Target, a DUF1491 domain-containing protein: MTARITSALFVAQLTRRVFADGSFAAVERKGAEAAGAIFIVTRTRMGEVKLFSPAIQALAGDDGERRFMAEIIADDATLSLRWEREARFDPDFWVVEIETDAPERYLLIAED

Starting design, an 86-residue minibinder: SEDEDENGLYLPLKEGVPDIYFIDAEEKYLPKMLEFISRKVLQEGKVPEERVRKAFAKLVKRFPERKEEIEKALEEVLKELRKLRQ

The site comprised a target strand running from Phe24 to Arg29, a helix bearing Thr15, Arg16 and Phe19, and a charged patch formed by Glu28, Arg43, Asp76, Glu97 and Glu99. The binder's second strand paired with the target backbone at Val27, while its second helix lay across target Phe24 and the charged patch. All structures and binding effects described here were computed, and none was measured. Mutations were always in the binder, and each variant was compared with its parent, the best design up to that point.

## Variant 1

Tyrosine 21 to glutamate altered a strand residue lying against target Val27 and Lys30, while glutamate 44 to aspartate altered one without a stable contact. The variant ranked better and became the parent. Glu21 kept the backbone hydrogen bond to target Val27 but lost the packing, suggesting that the ring was dispensable. The contacts did not explain the gain.

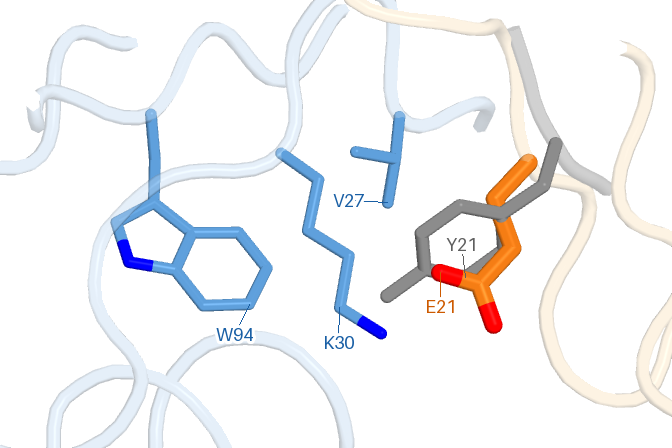
Tyrosine 21 to glutamate near target Val27 and Lys30, with the old side chain gray, the new one orange and target residues blue. The close-ups each come from a single predicted structure, whose polar contacts are dashed; the text goes by what most predictions agree on, which may be fewer bonds.

## Variant 2

Tyrosine 29 to phenylalanine was paired with arginine 39 to histidine in the second helix. The tyrosine had touched target Phe19 and Phe24, and the arginine had formed a salt bridge with target Glu97 beside Arg43. The ranking hardly moved, so the parent stayed. Phe29 kept both aromatic contacts, while His39 disengaged. Relief of repulsion from target Arg43 may have offset the lost bridge.

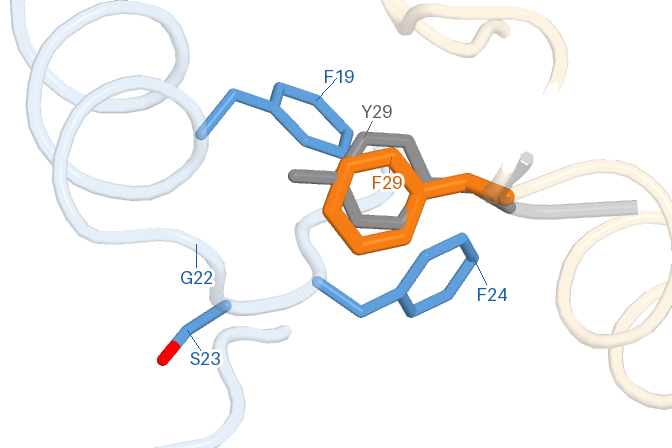
Tyrosine 29 to phenylalanine, with target Phe19, Gly22, Ser23 and Phe24.

## Variant 3

Methionine 33 to isoleucine and phenylalanine 36 to leucine changed two helix residues resting on target Phe24, the latter also reaching Ala26, Glu28 and Glu97. This was a far poorer predicted binder. Both replacements touched only target Phe24, and binder Lys40 lost its bridge to Glu97. Leucine probably could not span the surface that the ring had covered.

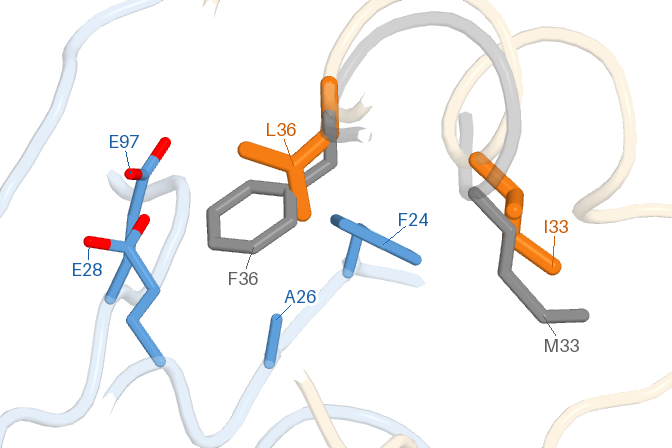
Phenylalanine 36 to leucine and methionine 33 to isoleucine, with target Phe24, Ala26, Glu28 and Glu97.

## Variant 4

This variant combined proline 18 to aspartate, arginine 39 to aspartate and lysine 40 to asparagine. The proline had touched target Arg29, and the basic pair had bridged to target Glu97, the lysine also to Glu28. It ranked far worse and could not be placed reliably on the target. Removing positive charge and adding negative charge opposite those glutamates was a plausible cause.

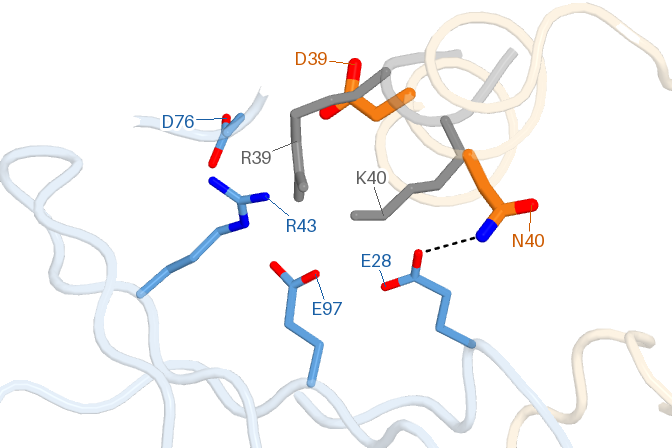
Lysine 40 to asparagine and arginine 39 to aspartate, with target Glu28, Arg43 and Glu97.

## Variant 5

Valine 17 to aspartate changed a strand residue with no lasting contact, and isoleucine 23 to proline a loop residue touching target Val27. The result was a better predicted binder and was carried forward. Pro23 settled against target Thr15 and Phe19, binder Asp24 traded its bridge to Arg16 for contact with Phe19, and Asp17 grazed target Arg29. Proline's rigid backbone may have held the loop against the target helix.

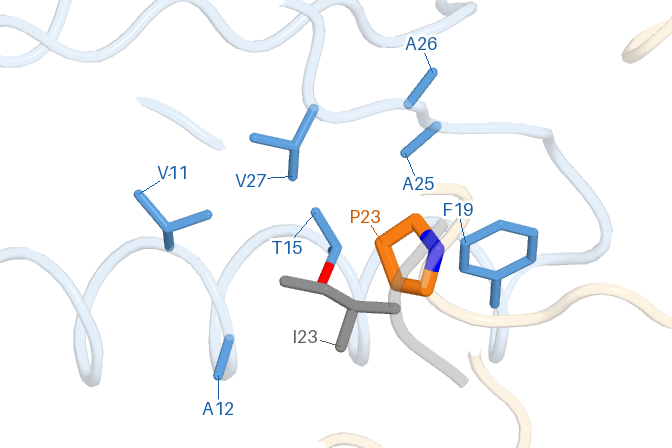
Isoleucine 23 to proline, with target Thr15, Phe19 and Val27.

## Variant 6

The mutations were glutamate 21 to glutamine, at the pairing with target Val27; phenylalanine 36 to valine, over target Ala26, Glu28 and Glu97; and arginine 39 to methionine, beside target Arg43 and Glu97. Together they ranked far worse. Gln21 preserved the pairing, but Val36 reached only target Phe24, and both salt bridges to Glu97 disappeared. The helix had probably lost shape and charge complementarity together.

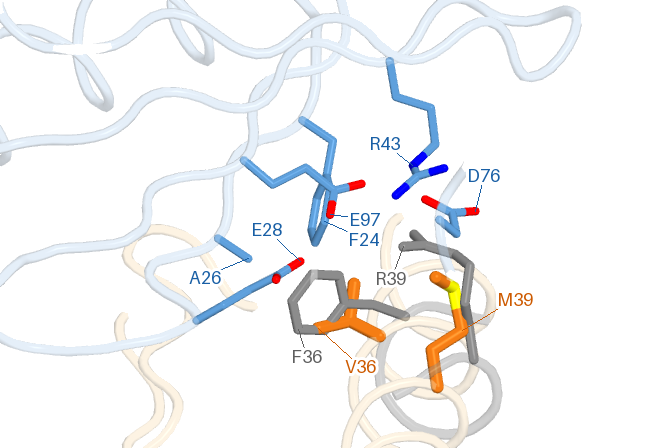
Phenylalanine 36 to valine and arginine 39 to methionine, with target Phe24, Arg43 and Glu97.

## Variant 7

Proline 18 to leucine and aspartate 19 to asparagine changed strand residues that had touched target Lys30 and brushed Val27, respectively. Glutamate 50 to aspartate lay outside the interface. Ranking better, this variant became the parent. Leu18 lay against target Glu28, and Asn19 formed a backbone hydrogen bond with it. Target Arg29 gained a hydrogen bond from binder Gly16 and a salt bridge from Asp17. Extended strand pairing was the likely benefit.

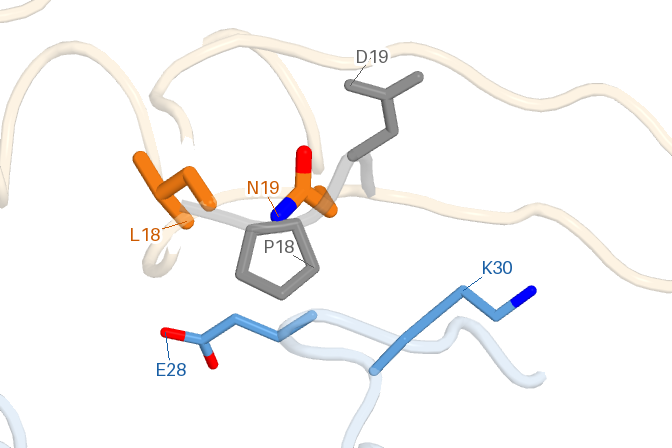
Aspartate 19 to asparagine and proline 18 to leucine, with target Glu28 and Lys30.

## Variant 8

Aspartate 5 to glutamate and lysine 40 to glutamine altered salt-bridging residues, the first paired with target Arg16 and the second with Glu28 and Glu97. A poorer predicted binder resulted. Gln40 still touched target Glu28, but all three bridges vanished, as did the bonds to target Arg29. Lost charge pairing probably contributed.

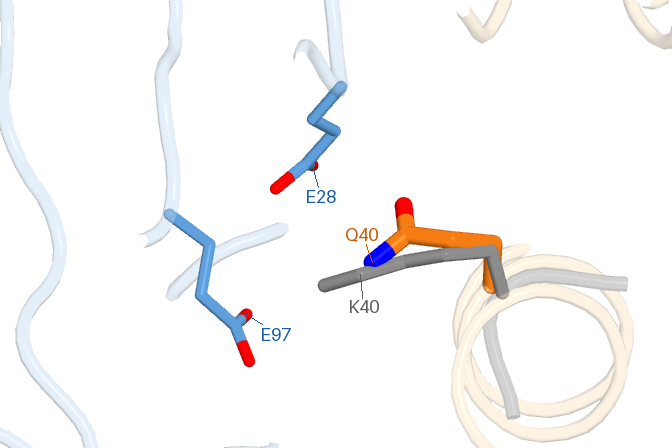
Lysine 40 to glutamine, with target Glu28 and Glu97.

## Variant 9

Tyrosine 29 to isoleucine replaced the ring on target Phe19 and Phe24, and lysine 40 to tyrosine replaced the partner of target Glu28 and Glu97. The variant ranked far worse. Ile29 only skimmed the two phenylalanines, and Tyr40 met target Glu28 without a charge, so both aromatic packing and electrostatic attraction appeared to suffer.

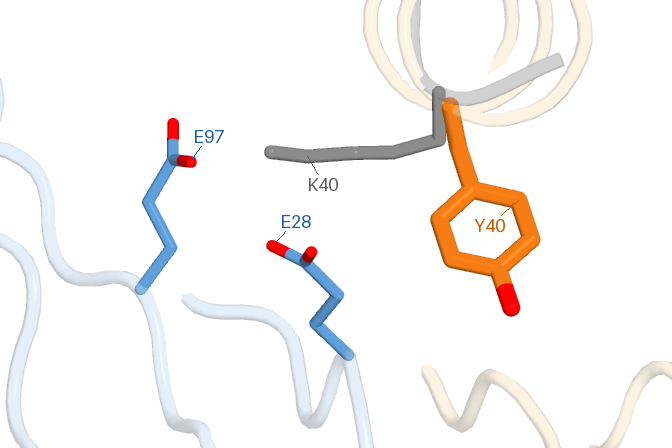
Lysine 40 to tyrosine, with target Glu28 and Glu97.

## Variant 10

Tyrosine 29 to glutamate, again at target Phe19 and Phe24, accompanied glutamine 43 to lysine, at a hydrogen bond to target Asp76. This gave a much poorer predicted binder. Lys43 formed a salt bridge with target Asp76, but the binder shifted and lost its bonds to Arg29. Glu29 remained against the phenylalanines, where shielding a carboxylate from water was probably costly.

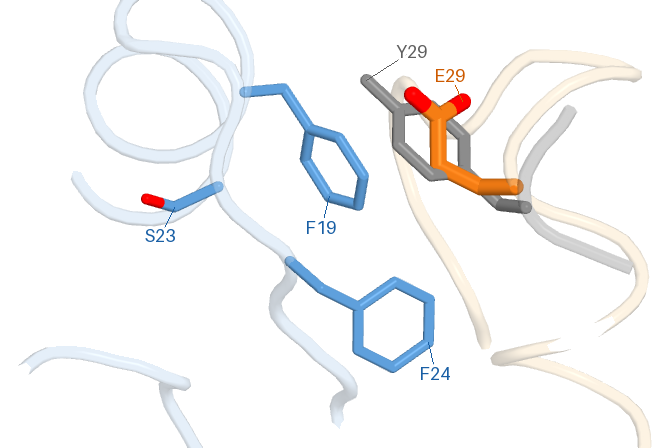
Tyrosine 29 to glutamate, with target Phe19, Ser23 and Phe24.

## Variant 11

Asparagine 19 to tyrosine, aspartate 24 to tryptophan and lysine 32 to asparagine were made together. Their target partners had been, respectively, the Glu28 backbone, Phe19, and Phe24 with Glu99. The combination ranked worse. Tyr19 lay on target Arg29 and Lys30 without the backbone bond, Trp24 gained no new partner, and Asn32 reduced the Glu99 salt bridge to a hydrogen bond. Either polar loss could have mattered.

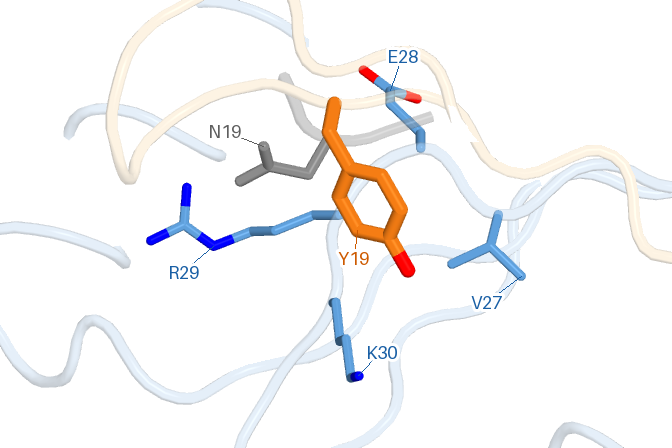
Asparagine 19 to tyrosine, with target Glu28, Arg29 and Lys30.

## Variant 12

Leucine 18 to arginine, asparagine 19 to aspartate and isoleucine 20 to threonine rewrote the strand alongside target Glu28. It was a far poorer predicted binder. Arg18 reached target Pro91 and Asp92 but sat near the like-charged Arg29. Thr20 hydrogen-bonded to the target Glu28 backbone, while Asp19 lost its pairing there. Repulsion and disrupted pairing may have outweighed the new contacts.

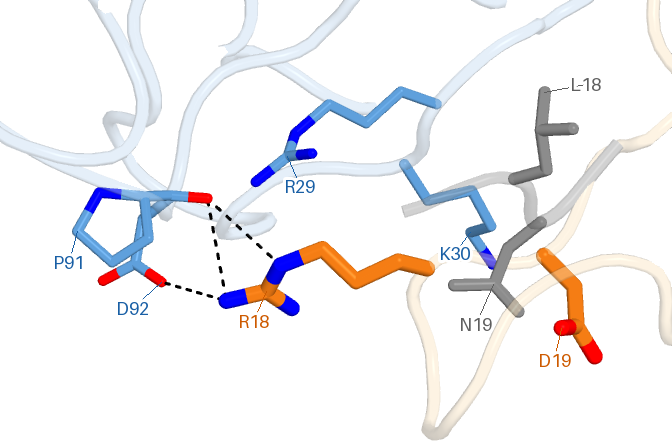
Leucine 18 to arginine and asparagine 19 to aspartate, with target Arg29, Pro91 and Asp92 and the old binder overlaid on the new pose.

## Variant 13

Glutamate 4 to tryptophan, away from the interface, was combined with asparagine 19 to glutamine, opposite target Glu28. Predicted binding was essentially unchanged, and the parent was retained. Trp4 found no partner and Gln19 kept the backbone bond, suggesting that either amide suited the position.

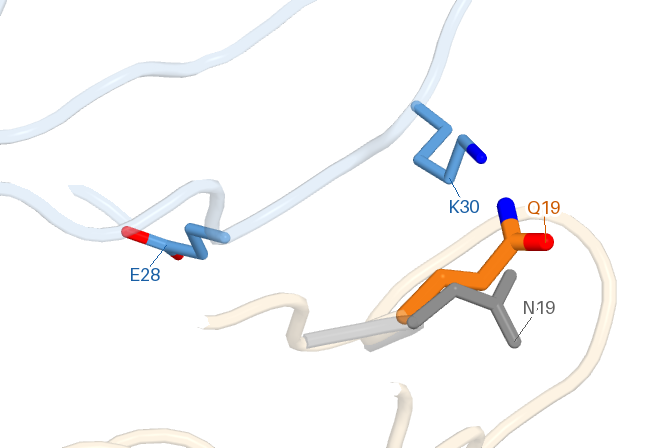
Asparagine 19 to glutamine, with target Glu28 and Lys30.

## Variant 14

Glutamate 4 to glutamine, off the interface, joined proline 23 to leucine, on target Thr15 and Phe19, and phenylalanine 36 to isoleucine, on target Ala26, Glu28 and Glu97. This variant ranked far worse. Leu23 lost target Phe19, Ile36 touched only Phe24, and binder Lys40 no longer bridged to Glu97. Poorer fit of both loop and helix was a likely explanation.

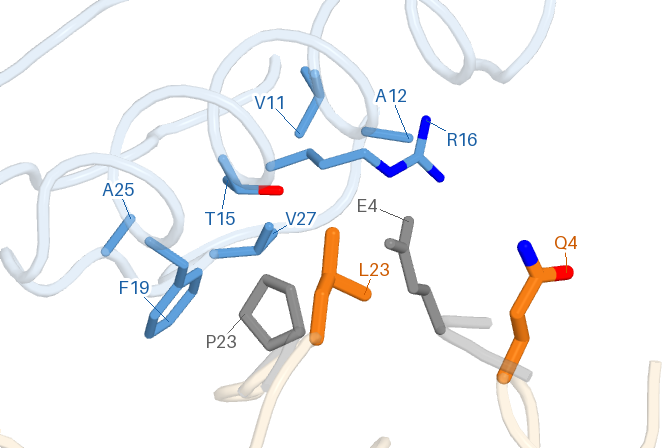
Proline 23 to leucine and glutamate 4 to glutamine, with target Thr15, Arg16 and Phe19.

## Variant 15

Phenylalanine 36 to isoleucine recurred with glycine 16 to leucine and lysine 32 to arginine. The glycine backbone had bonded to target Arg29, and the lysine had engaged target Phe24 and Glu99. The set ranked worse. Arg32 kept both contacts, but Leu16 had none, Ile36 again met only target Phe24, and binder Asn19 switched its pairing from Glu28 to Lys30. The missing ring and the rearranged strand may both have contributed.

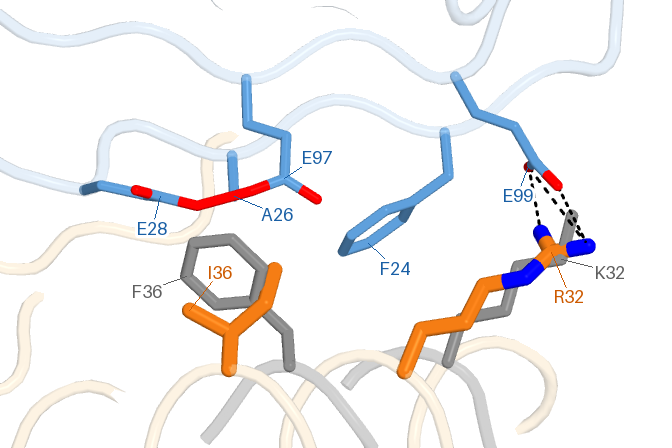
Phenylalanine 36 to isoleucine and lysine 32 to arginine, with target Phe24, Glu97 and Glu99.

## Variant 16

Leucine 18 to lysine and lysine 40 to arginine changed two residues touching target Glu28, the latter also bridging to Glu97. The pair made a far poorer predicted binder. Lys18 approached target Arg29, the strand lost its bonds to Arg29 and Glu28, and Arg40 bridged to target Glu28 alone. As in variant 12, positive charge at position 18 probably disturbed the strand.

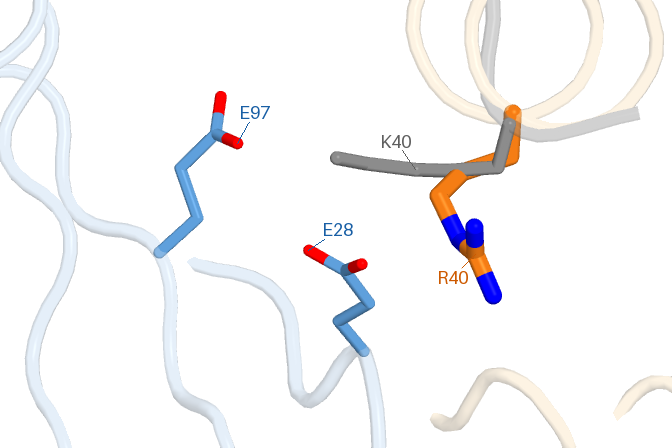
Lysine 40 to arginine, with target Glu28 and Glu97.

## Variant 17

Isoleucine 20 to leucine changed a residue at the fringe of target Val27 and Glu28, and glutamate 21 to isoleucine one paired with Val27 and salt-bridged to Lys30. The variant ranked about level with the parent and was not adopted. Leu20 touched target Glu28, while Ile21 kept the backbone bond and lay against target Val27 and Lys30. Added packing may have balanced the lost bridge.

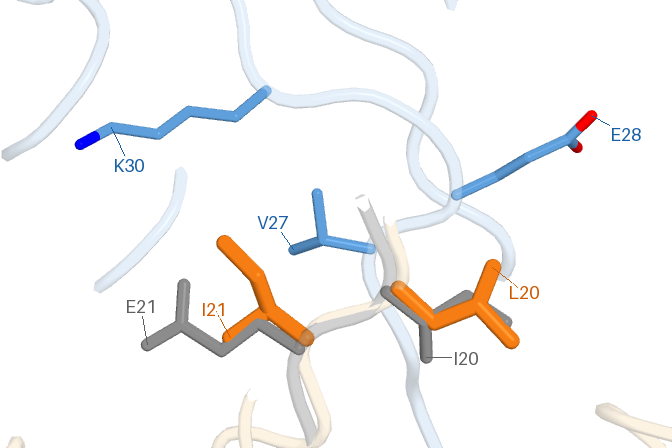
Glutamate 21 to isoleucine and isoleucine 20 to leucine, with target Val27, Glu28 and Lys30.

## Variant 18

Tyrosine 29 to phenylalanine and methionine 33 to valine altered two residues on target Phe24, the first also touching Phe19. The outcome was a poorer predicted binder. Both kept their partners, so the contacts offered no explanation. Because Phe29 had been tolerated in variant 2, the shorter valine, a weak helix former, was the likelier cause, although it was never tested alone.

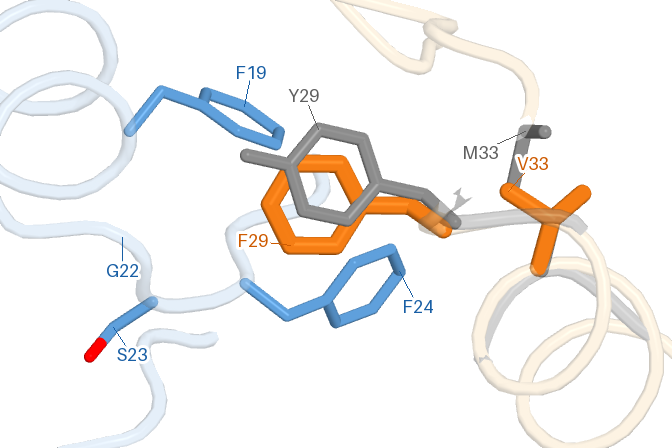
Tyrosine 29 to phenylalanine and methionine 33 to valine, with target Phe19 and Phe24.

## Final design and target preferences

Variant 7, which also carried the mutations of variants 1 and 5, was the best overall. It ranked far better than the starting design, and its interface was predicted with confidence.

Final sequence: SEDEDENGLYLPLKEGDLNIEFPDAEEKYLPKMLEFISRKVLQDGKVPEDRVRKAFAKLVKRFPERKEEIEKALEEVLKELRKLRQ

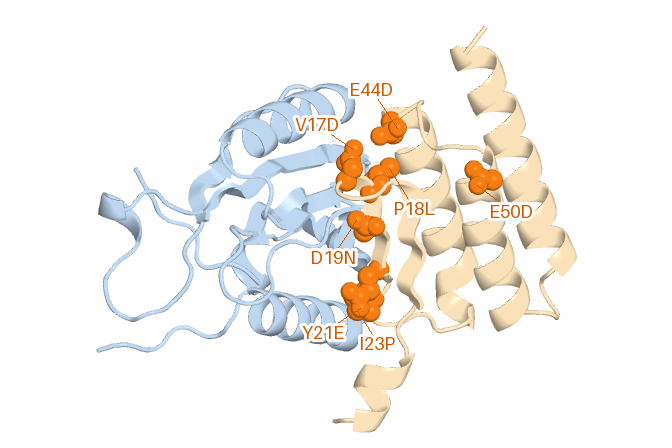
The final complex, with the target pale blue, the binder pale orange and side chains that differ from the start as orange spheres.

Because every variant carried several mutations, preferences at single positions remained inferences. The predictions favored a binder strand paired with target Val27 and Glu28 through positions 21 and 19. Glutamate or isoleucine served at 21 and an amide at 19, with Gly16 and Asp17 engaging target Arg29 and leucine at 18. Proline at 23 suited the turn against target Thr15 and Phe19.

On the binder helix, the predictions favored an aromatic ring at 29 and methionine at 33 against the target's phenylalanines, phenylalanine at 36 across target Ala26, Glu28 and Glu97, a basic residue at 32 for Glu99, and lysine at 40 bridging Glu28 and Glu97. They disfavored positive charge at 18, an acidic or aliphatic residue at 29, β-branched residues at 33, smaller aliphatic residues at 36, and every replacement tried for Lys40.